# Mutating a minibinder against a bacterial PepSY domain

The binder covers a surface of a bacterial PepSY domain-containing protein where an acidic strand runs beside leucine-rich helices. A short binder strand pairs with the target strand, while the binder's first and third helices cover the leucines and their polar neighbours.

Target sequence: MKVNLRTGSRLALMLLAICASASARDLGQDEALHLRQKGIIAPLEHLLGPALARYPGARLLDAELEEHKDRPVRYIYEIELLTVDGVVRELELDANTGELLKDKEDD

Starting binder: QKKMALSPDQRAFIKLMQAAQAGKTKAEKESLFRAALPKAAKEFGLSDDEIQFYKNFFYQYLLPEENQ

Co-folded model of the target and the binder:
């Protein structure tokens, strides 16, 4: 007669929920690291300097990596800068080369 | 198009830059950067070359020019 199946089920359920959550977040971060390890994208910090030099004194607000499967440049870094005059600029950089592809006012 | 997560070390680099930029003066920015860089280097296993790169980056791009 098995009287402790409830305890095992609670433990297994708890472990599954934890693993699922951690796996989802790790896959997203691992994907970007994988692209960097294969040389498909460069580390952001290697490409960001010229973008900052374009707007001296600007503050980095945000950076994102985007995949555009239907464009000639498949991966881009999207950079948001707050210029010293209070304007938000949205820059798109080729994630492999750092080439400036777009620079527009975000606000 | 699809947004992708940055790697943990890239997010740490961004946080390092933003923390240093919170300083009000060159001295404060430098102090914040110098305090945070070794911790980031240890946490992410940065090589001596990478540490030097981040130092050069900070002094070249993150300290504002006080020209006219």
């Amino acid at each position: 007669m098995k009287v402790n199946l409830r305890t095992g089920s609670r433990l297994a359920l708890m472990l599954l929920a934890i693993c699922a959550s951690a796996s989802a977040r790790d896959l997203g971060q691992d994907e970007a690291l994988h692209l960097r390890q294969k040389g498909i994208i460069a580390p952001l910090e290697h490409l960001l300097g010229p973008a900052l030099a374009r707007y001296p004194g600007a503050r980095l607000l945000d950076a994102e990596l985007e995949e555009h499967k239907d464009r000639p440049v498949r991966y881009i870094y999207e950079i948001e800068l707050l210029t010293v005059d209070g304007v938000v600029r949205e820059l798109e950089l080729d994630a492999n080369t750092g080439e400036l592809l777009k620079d527009k006012e975000d606000d | 198009q699809k947004k992708m997560a940055l790697s943990p070390d890239q997010r740490a680099f961004i946080k390092l830059m933003q923390a240093a930029q919170a300083g009000k003066t060159k001295a404060e920015k430098e102090s914040l950067f110098r305090a945070a860089l070794p911790k980031a280097a240890k946490e992410f296993g940065l090589s001596d070359d990478e540490i030097q790169f981040y130092k050069n980056f900070f002094y070249q791009y993150l300290l504002p020019e006080e020209n006219q």

All structures and outcomes here are predictions rather than measurements, so real binding may differ. Each mutant is built on and compared with the template, meaning the best design so far.

## The binder's N-terminal segment and the adjoining helix faces

Ala5Gln/Phe53His leaves predicted affinity about the same, so the template stays. Ala5 rests against target Gly28 and Gln29, whereas glutamine only grazes target Ala32. In the third helix, histidine keeps phenylalanine's contacts with target Glu45 and His46, suggesting that either ring fits.

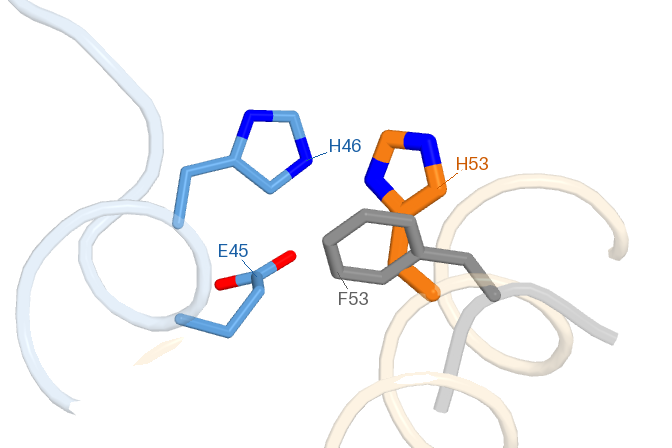
Phe53His beside target Glu45 and His46, with the old binder overlaid on the new pose, the old side chain gray, the new one orange and target residues blue. Throughout, dashed lines are the polar contacts of just the one model drawn; some don't hold up in repeat predictions, and the text doesn't count them.

Leu6Trp/Gln10Val/Gln18Glu is expected to reduce affinity and is dropped. In the template, Leu6 touches target Ala63, Gln10 hydrogen-bonds to target Tyr77, and Gln18 to the backbone of target Leu60 and Leu61. The mutant cannot be placed reliably, so explanations are guesses: tryptophan may crowd the loop, valine has no polar group, and glutamate brings negative charge to an acidic strand.

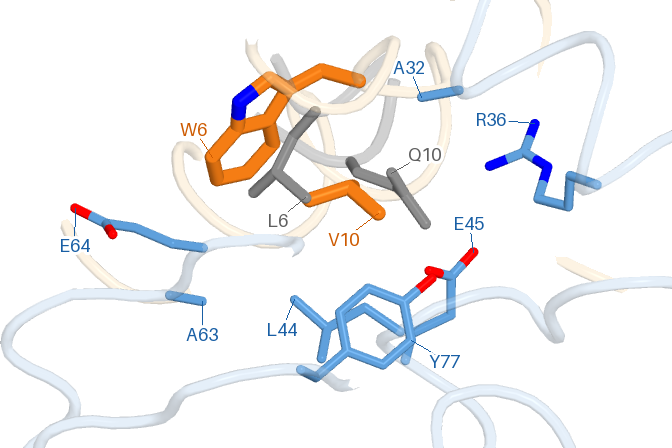
Leu6Trp and Gln10Val overlaid on the template's pose, near target Leu44, Ala63 and Tyr77.

With Ala5Leu/Arg11Tyr/Gln21Trp, predicted affinity decreases, and the template stands. Arg11 only brushes target Gln29, but Gln21 hydrogen-bonds to the backbone of target Ala58 and Leu60. Losing that amide is a plausible cause, though the mutant's pose is too uncertain to confirm it.

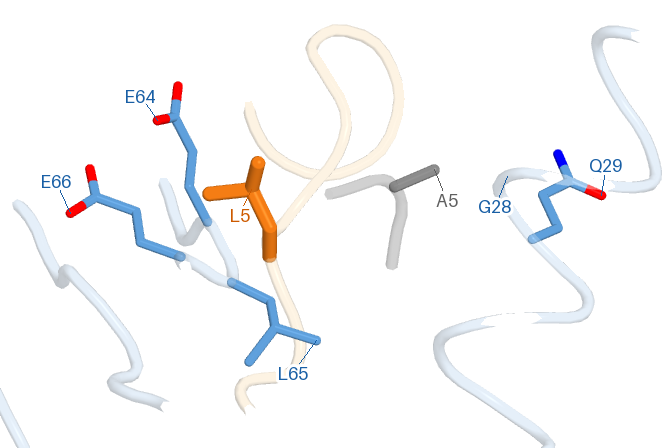
Ala5Leu overlaid on the template's pose, near target Gly28, Gln29 and Leu65.

Gln1Pro/Gln10Ser is predicted to boost binding and becomes the template. Proline keeps the terminal contact with target His68. Early in the first helix, Gln10 lies against target Leu44 and bonds to Tyr77; serine instead hydrogen-bonds to the target's Leu44 backbone and Glu45. A short hydroxyl side chain may suit this spot better, although proline could contribute too.

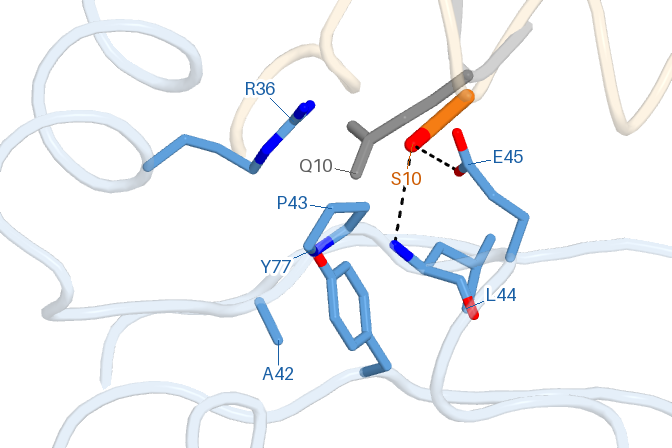
Gln10Ser among target Leu44, Glu45 and Tyr77.

Lys3Glu/Ala5Asn/Phe13His makes little difference to predicted affinity and is not kept. Position 3 loses its salt bridge to target Glu64, and His13 touches target Glu45 without reaching Leu48 as phenylalanine does. Binder Lys2 also loses its bonds to target Glu31 and Glu67. Gains may offset these losses, including a hydrogen bond from Asn5 to the backbone of target Leu65.

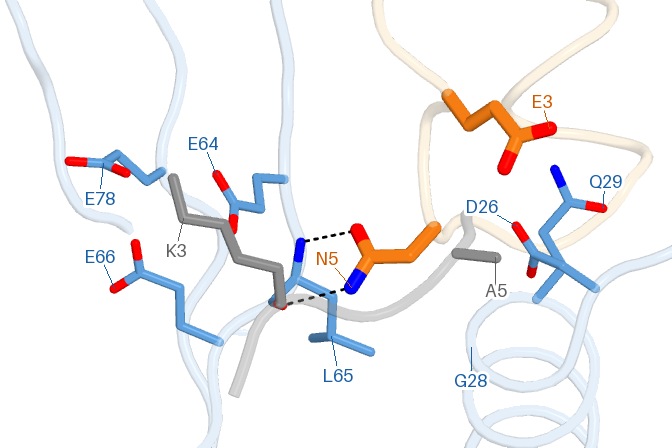
Ala5Asn and Lys3Glu near target Gly28, Glu64, Leu65 and Glu66.

## Around target Arg36, Leu44 and Glu45

Predicted affinity decreases with Asp9Tyr/Ser10Gln, so the template is unchanged. Tyrosine hydrogen-bonds to target Glu45 but gives up aspartate's salt bridge to target Arg36, and binder Ser7 lets go of that arginine too. Glutamine replaces the Ser10 hydrogen bonds with glancing contacts. This polar cluster seems to prefer short side chains.

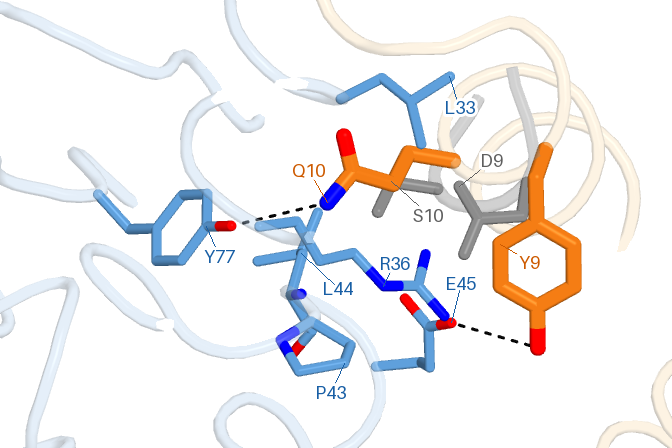
Ser10Gln and Asp9Tyr near target Arg36, Leu44 and Glu45.

Pro8Asn/Phe53Lys/Tyr54Lys is predicted to diminish binding and is set aside. Asn8 keeps proline's contact with target Gln29 but not Leu33. Lys54 forms a salt bridge to target Glu45, yet Lys53 hardly reaches the surface phenylalanine covered, and binder Phe57 leaves target Leu48. The new charge pair apparently cannot repay the lost packing.

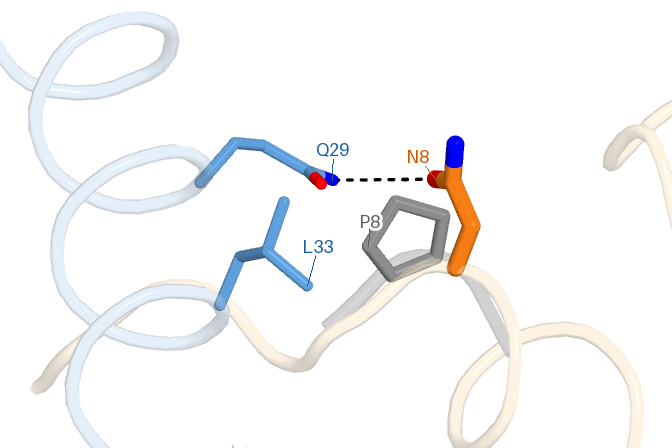
Pro8Asn beside target Gln29 and Leu33.

Leu6Ala/Arg11Gly is expected to reduce affinity sharply and is discarded. In this template, Leu6 nestles against target Leu44, Ala63 and Tyr77, while Arg11 skims target Gln29. No dependable pose emerges for the mutant. Alanine probably underfills the hydrophobic patch, and glycine may destabilize the first helix.

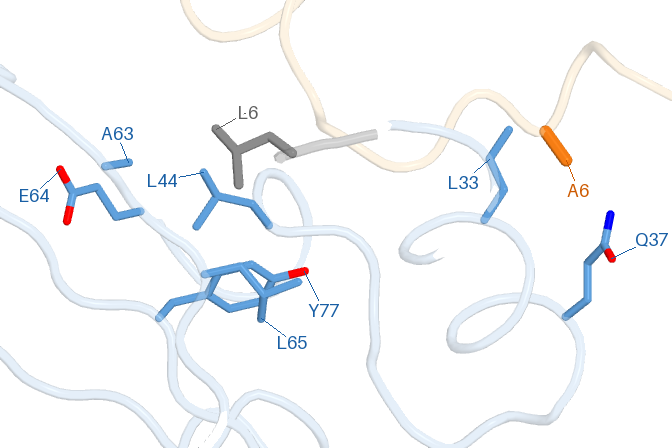
Leu6Ala overlaid on the template's pose, near target Leu44, Ala63 and Tyr77.

## The paired strands and the target's leucine patch

Met4Ile/Glu65Gln is expected to enhance affinity, and both mutations carry forward. Like methionine, Ile4 pairs its backbone with target Leu65 and contacts target Glu31, Leu65 and Tyr75, but it also reaches Ala32. Beta-branched residues favor strands, which may help, even as binder Ser10 loses its bond to the target backbone. Binder position 65 makes no lasting contact either way, though removing its charge could matter near an acidic target.

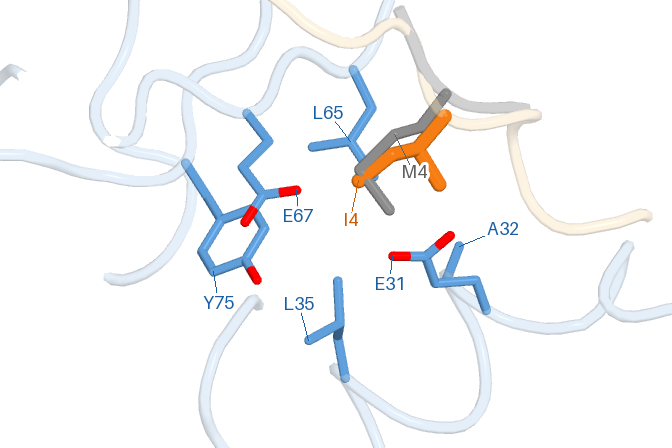
Met4Ile among target Glu31, Ala32, Leu65 and Tyr75.

For Gln21Val/Phe57Lys, predicted affinity decreases steeply, and the template is retained. Valine cannot reproduce the side-chain hydrogen bonds from Gln21 to the target backbone. Lysine puts a charge where Phe57 covers target Leu48, Gly49 and Leu52. Either could be responsible, and the mutant has no trustworthy pose to inspect.

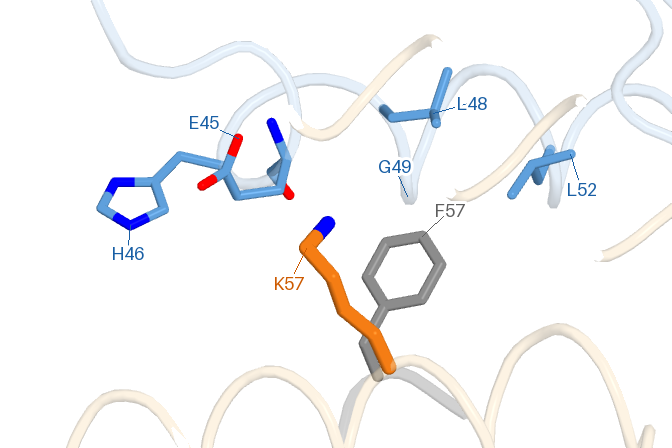
Phe57Lys overlaid on the template's pose, near target Leu48, Gly49 and Leu52.

Predicted affinity holds about steady with Lys2Leu/Asn67Tyr, which is not adopted. Leu2 loses lysine's salt bridge to target Glu31 but preserves backbone pairing with target Glu67, so that bridge may be dispensable. Binder position 67, in the tail, has no stable contact before or after.

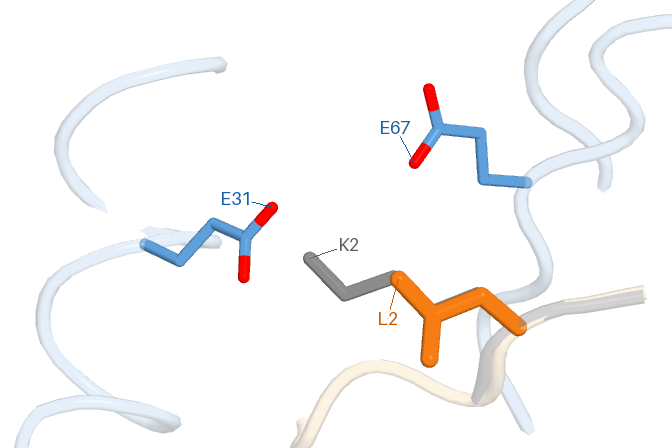
Lys2Leu beside target Glu31 and Glu67.

Predicted affinity increases with Lys2Arg/Ala5Pro/Ile14Leu, making it the template. Arginine's broad charged group bridges to target Glu67 as well as Glu31. Pro5, like alanine, only grazes target Ala32 but may stiffen the loop. Leu14 stays on target Leu60 while shifting from target Leu44 toward Asp62 and Ala63. Binder Gln18 and Gln21 lose some bonding to the target backbone, and no single mutation can be credited with the net gain.

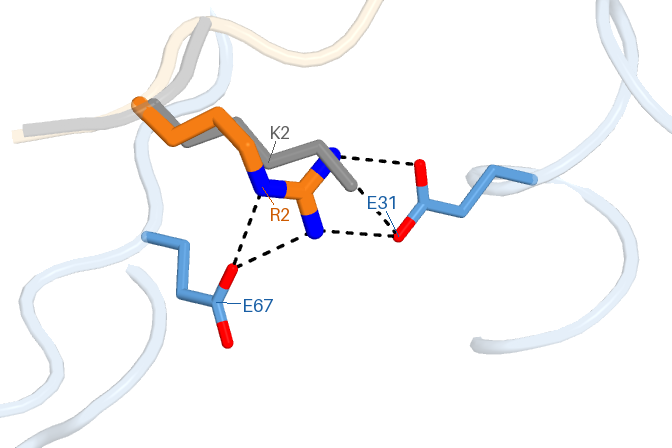
Lys2Arg beside target Glu31 and Glu67.

## The polar rim and the binder's tail

Asp9Ser/Gln18Lys/Tyr54Phe is predicted to boost binding and takes over as template. Ser9 trades the salt bridge with target Arg36 for hydrogen bonds to Arg36 and Glu45, presumably relieving repulsion from that glutamate. Lys18 keeps the bond to the target's Leu61 backbone and adds a salt bridge to Asp62. Phe54 settles against target Glu45, where tyrosine in the preceding template makes no steady contact. Any of these could contribute.

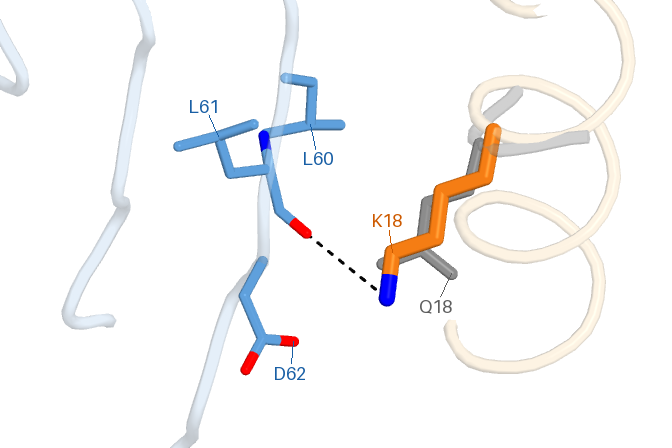
Gln18Lys beside target Leu60, Leu61 and Asp62.

Gln60Lys/Glu66Pro has essentially no effect on predicted affinity and is left behind. These binder positions, in the third helix and the tail, make no persistent target contact in either form.

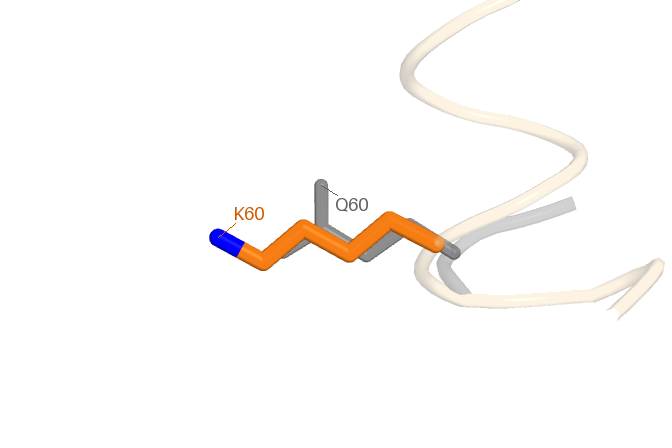
Gln60Lys, with no target residue near enough to draw.

Ser47Thr/Glu66Pro is expected to be about neutral for affinity, and the template stays. Both positions lie in binder loops, and neither the old nor the new residues engage the target consistently.

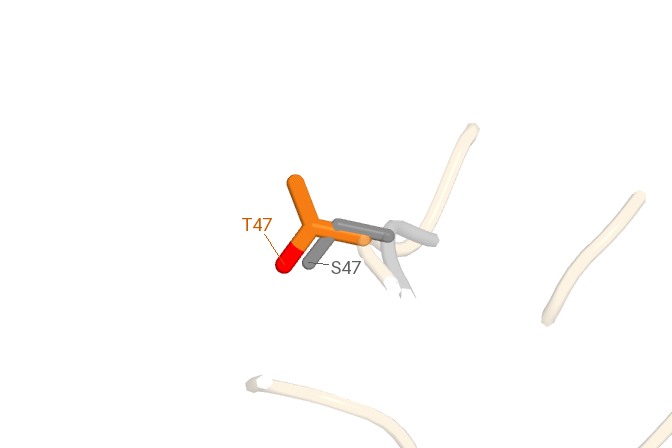
Ser47Thr, with no target residue close enough to show.

Lys3Trp/Phe53Leu leaves predicted binding roughly level and is not taken up. Tryptophan leans on target Glu64 but loses lysine's salt bridge and its contact with target Glu66. Leu53 still covers target Glu45 and His46, so an aromatic ring seems unnecessary there.

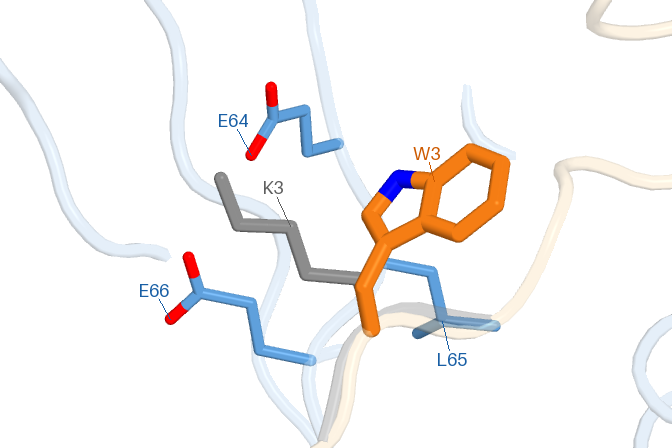
Lys3Trp beside target Glu64, Leu65 and Glu66.

Ser9Tyr/Gln65Glu is predicted to diminish binding and is dropped. Tyrosine loses serine's hydrogen bonds to target Arg36 and Glu45, and neighbouring Ser10 loses its bond to the target's Leu44 backbone. Bulk at position 9 is a likely cause, but the restored negative charge in the binder's tail may share the blame.

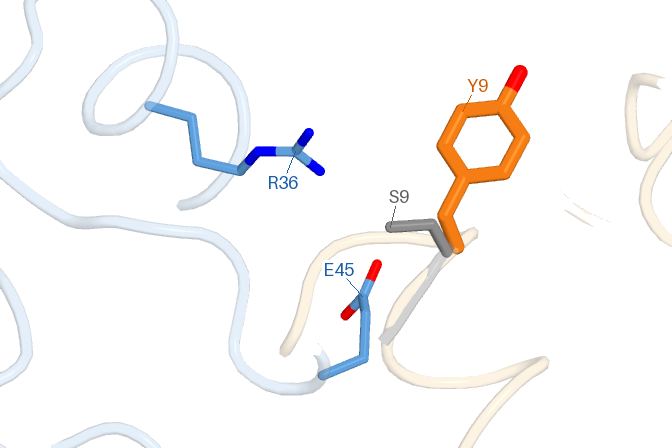
Ser9Tyr beside target Arg36 and Glu45.

## The whole interface

The best design combines Gln1Pro/Lys2Arg/Met4Ile/Ala5Pro/Asp9Ser/Gln10Ser/Ile14Leu/Gln18Lys/Tyr54Phe/Glu65Gln. Its predicted affinity is far above that of the starting binder, and its interface is modelled with confidence.

Final binder: PRKIPLSPSSRAFLKLMKAAQAGKTKAEKESLFRAALPKAAKEFGLSDDEIQFFKNFFYQYLLPQENQ

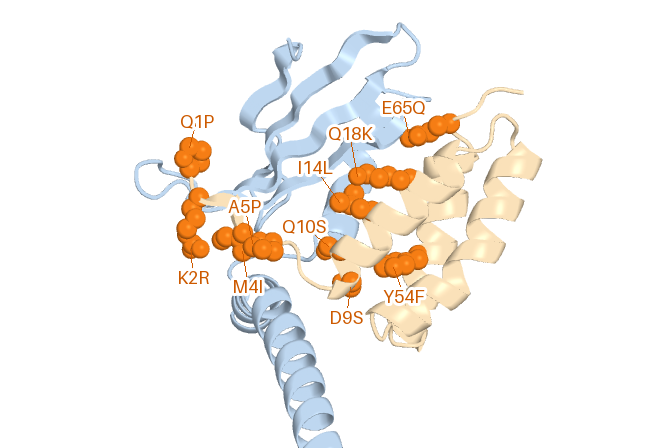
The final complex, with the target pale blue, the binder pale orange and side chains that differ from the start as orange spheres.

The predictions favor a short strand paired with target Leu65 and Glu67, carrying arginine at binder position 2 and isoleucine at 4. They favor hydrophobic cover for the target's leucines, supplied by binder Leu6, Phe13, Leu14, Met17 and Phe57, with uncharged packing residues at 53 and 54. For polar contacts, they favor serines at 9 and 10 beside target Arg36 and Glu45, lysine at 18 facing target Asp62, and glutamine at 21 reaching the target backbone.

Binder positions 3 and 5 look fairly tolerant. Since the mutations come in groups, the warnings are inferences: avoid tyrosine at 9, a much smaller or larger residue at 6, losing the amide at 21, and lysines on the third helix's packing face.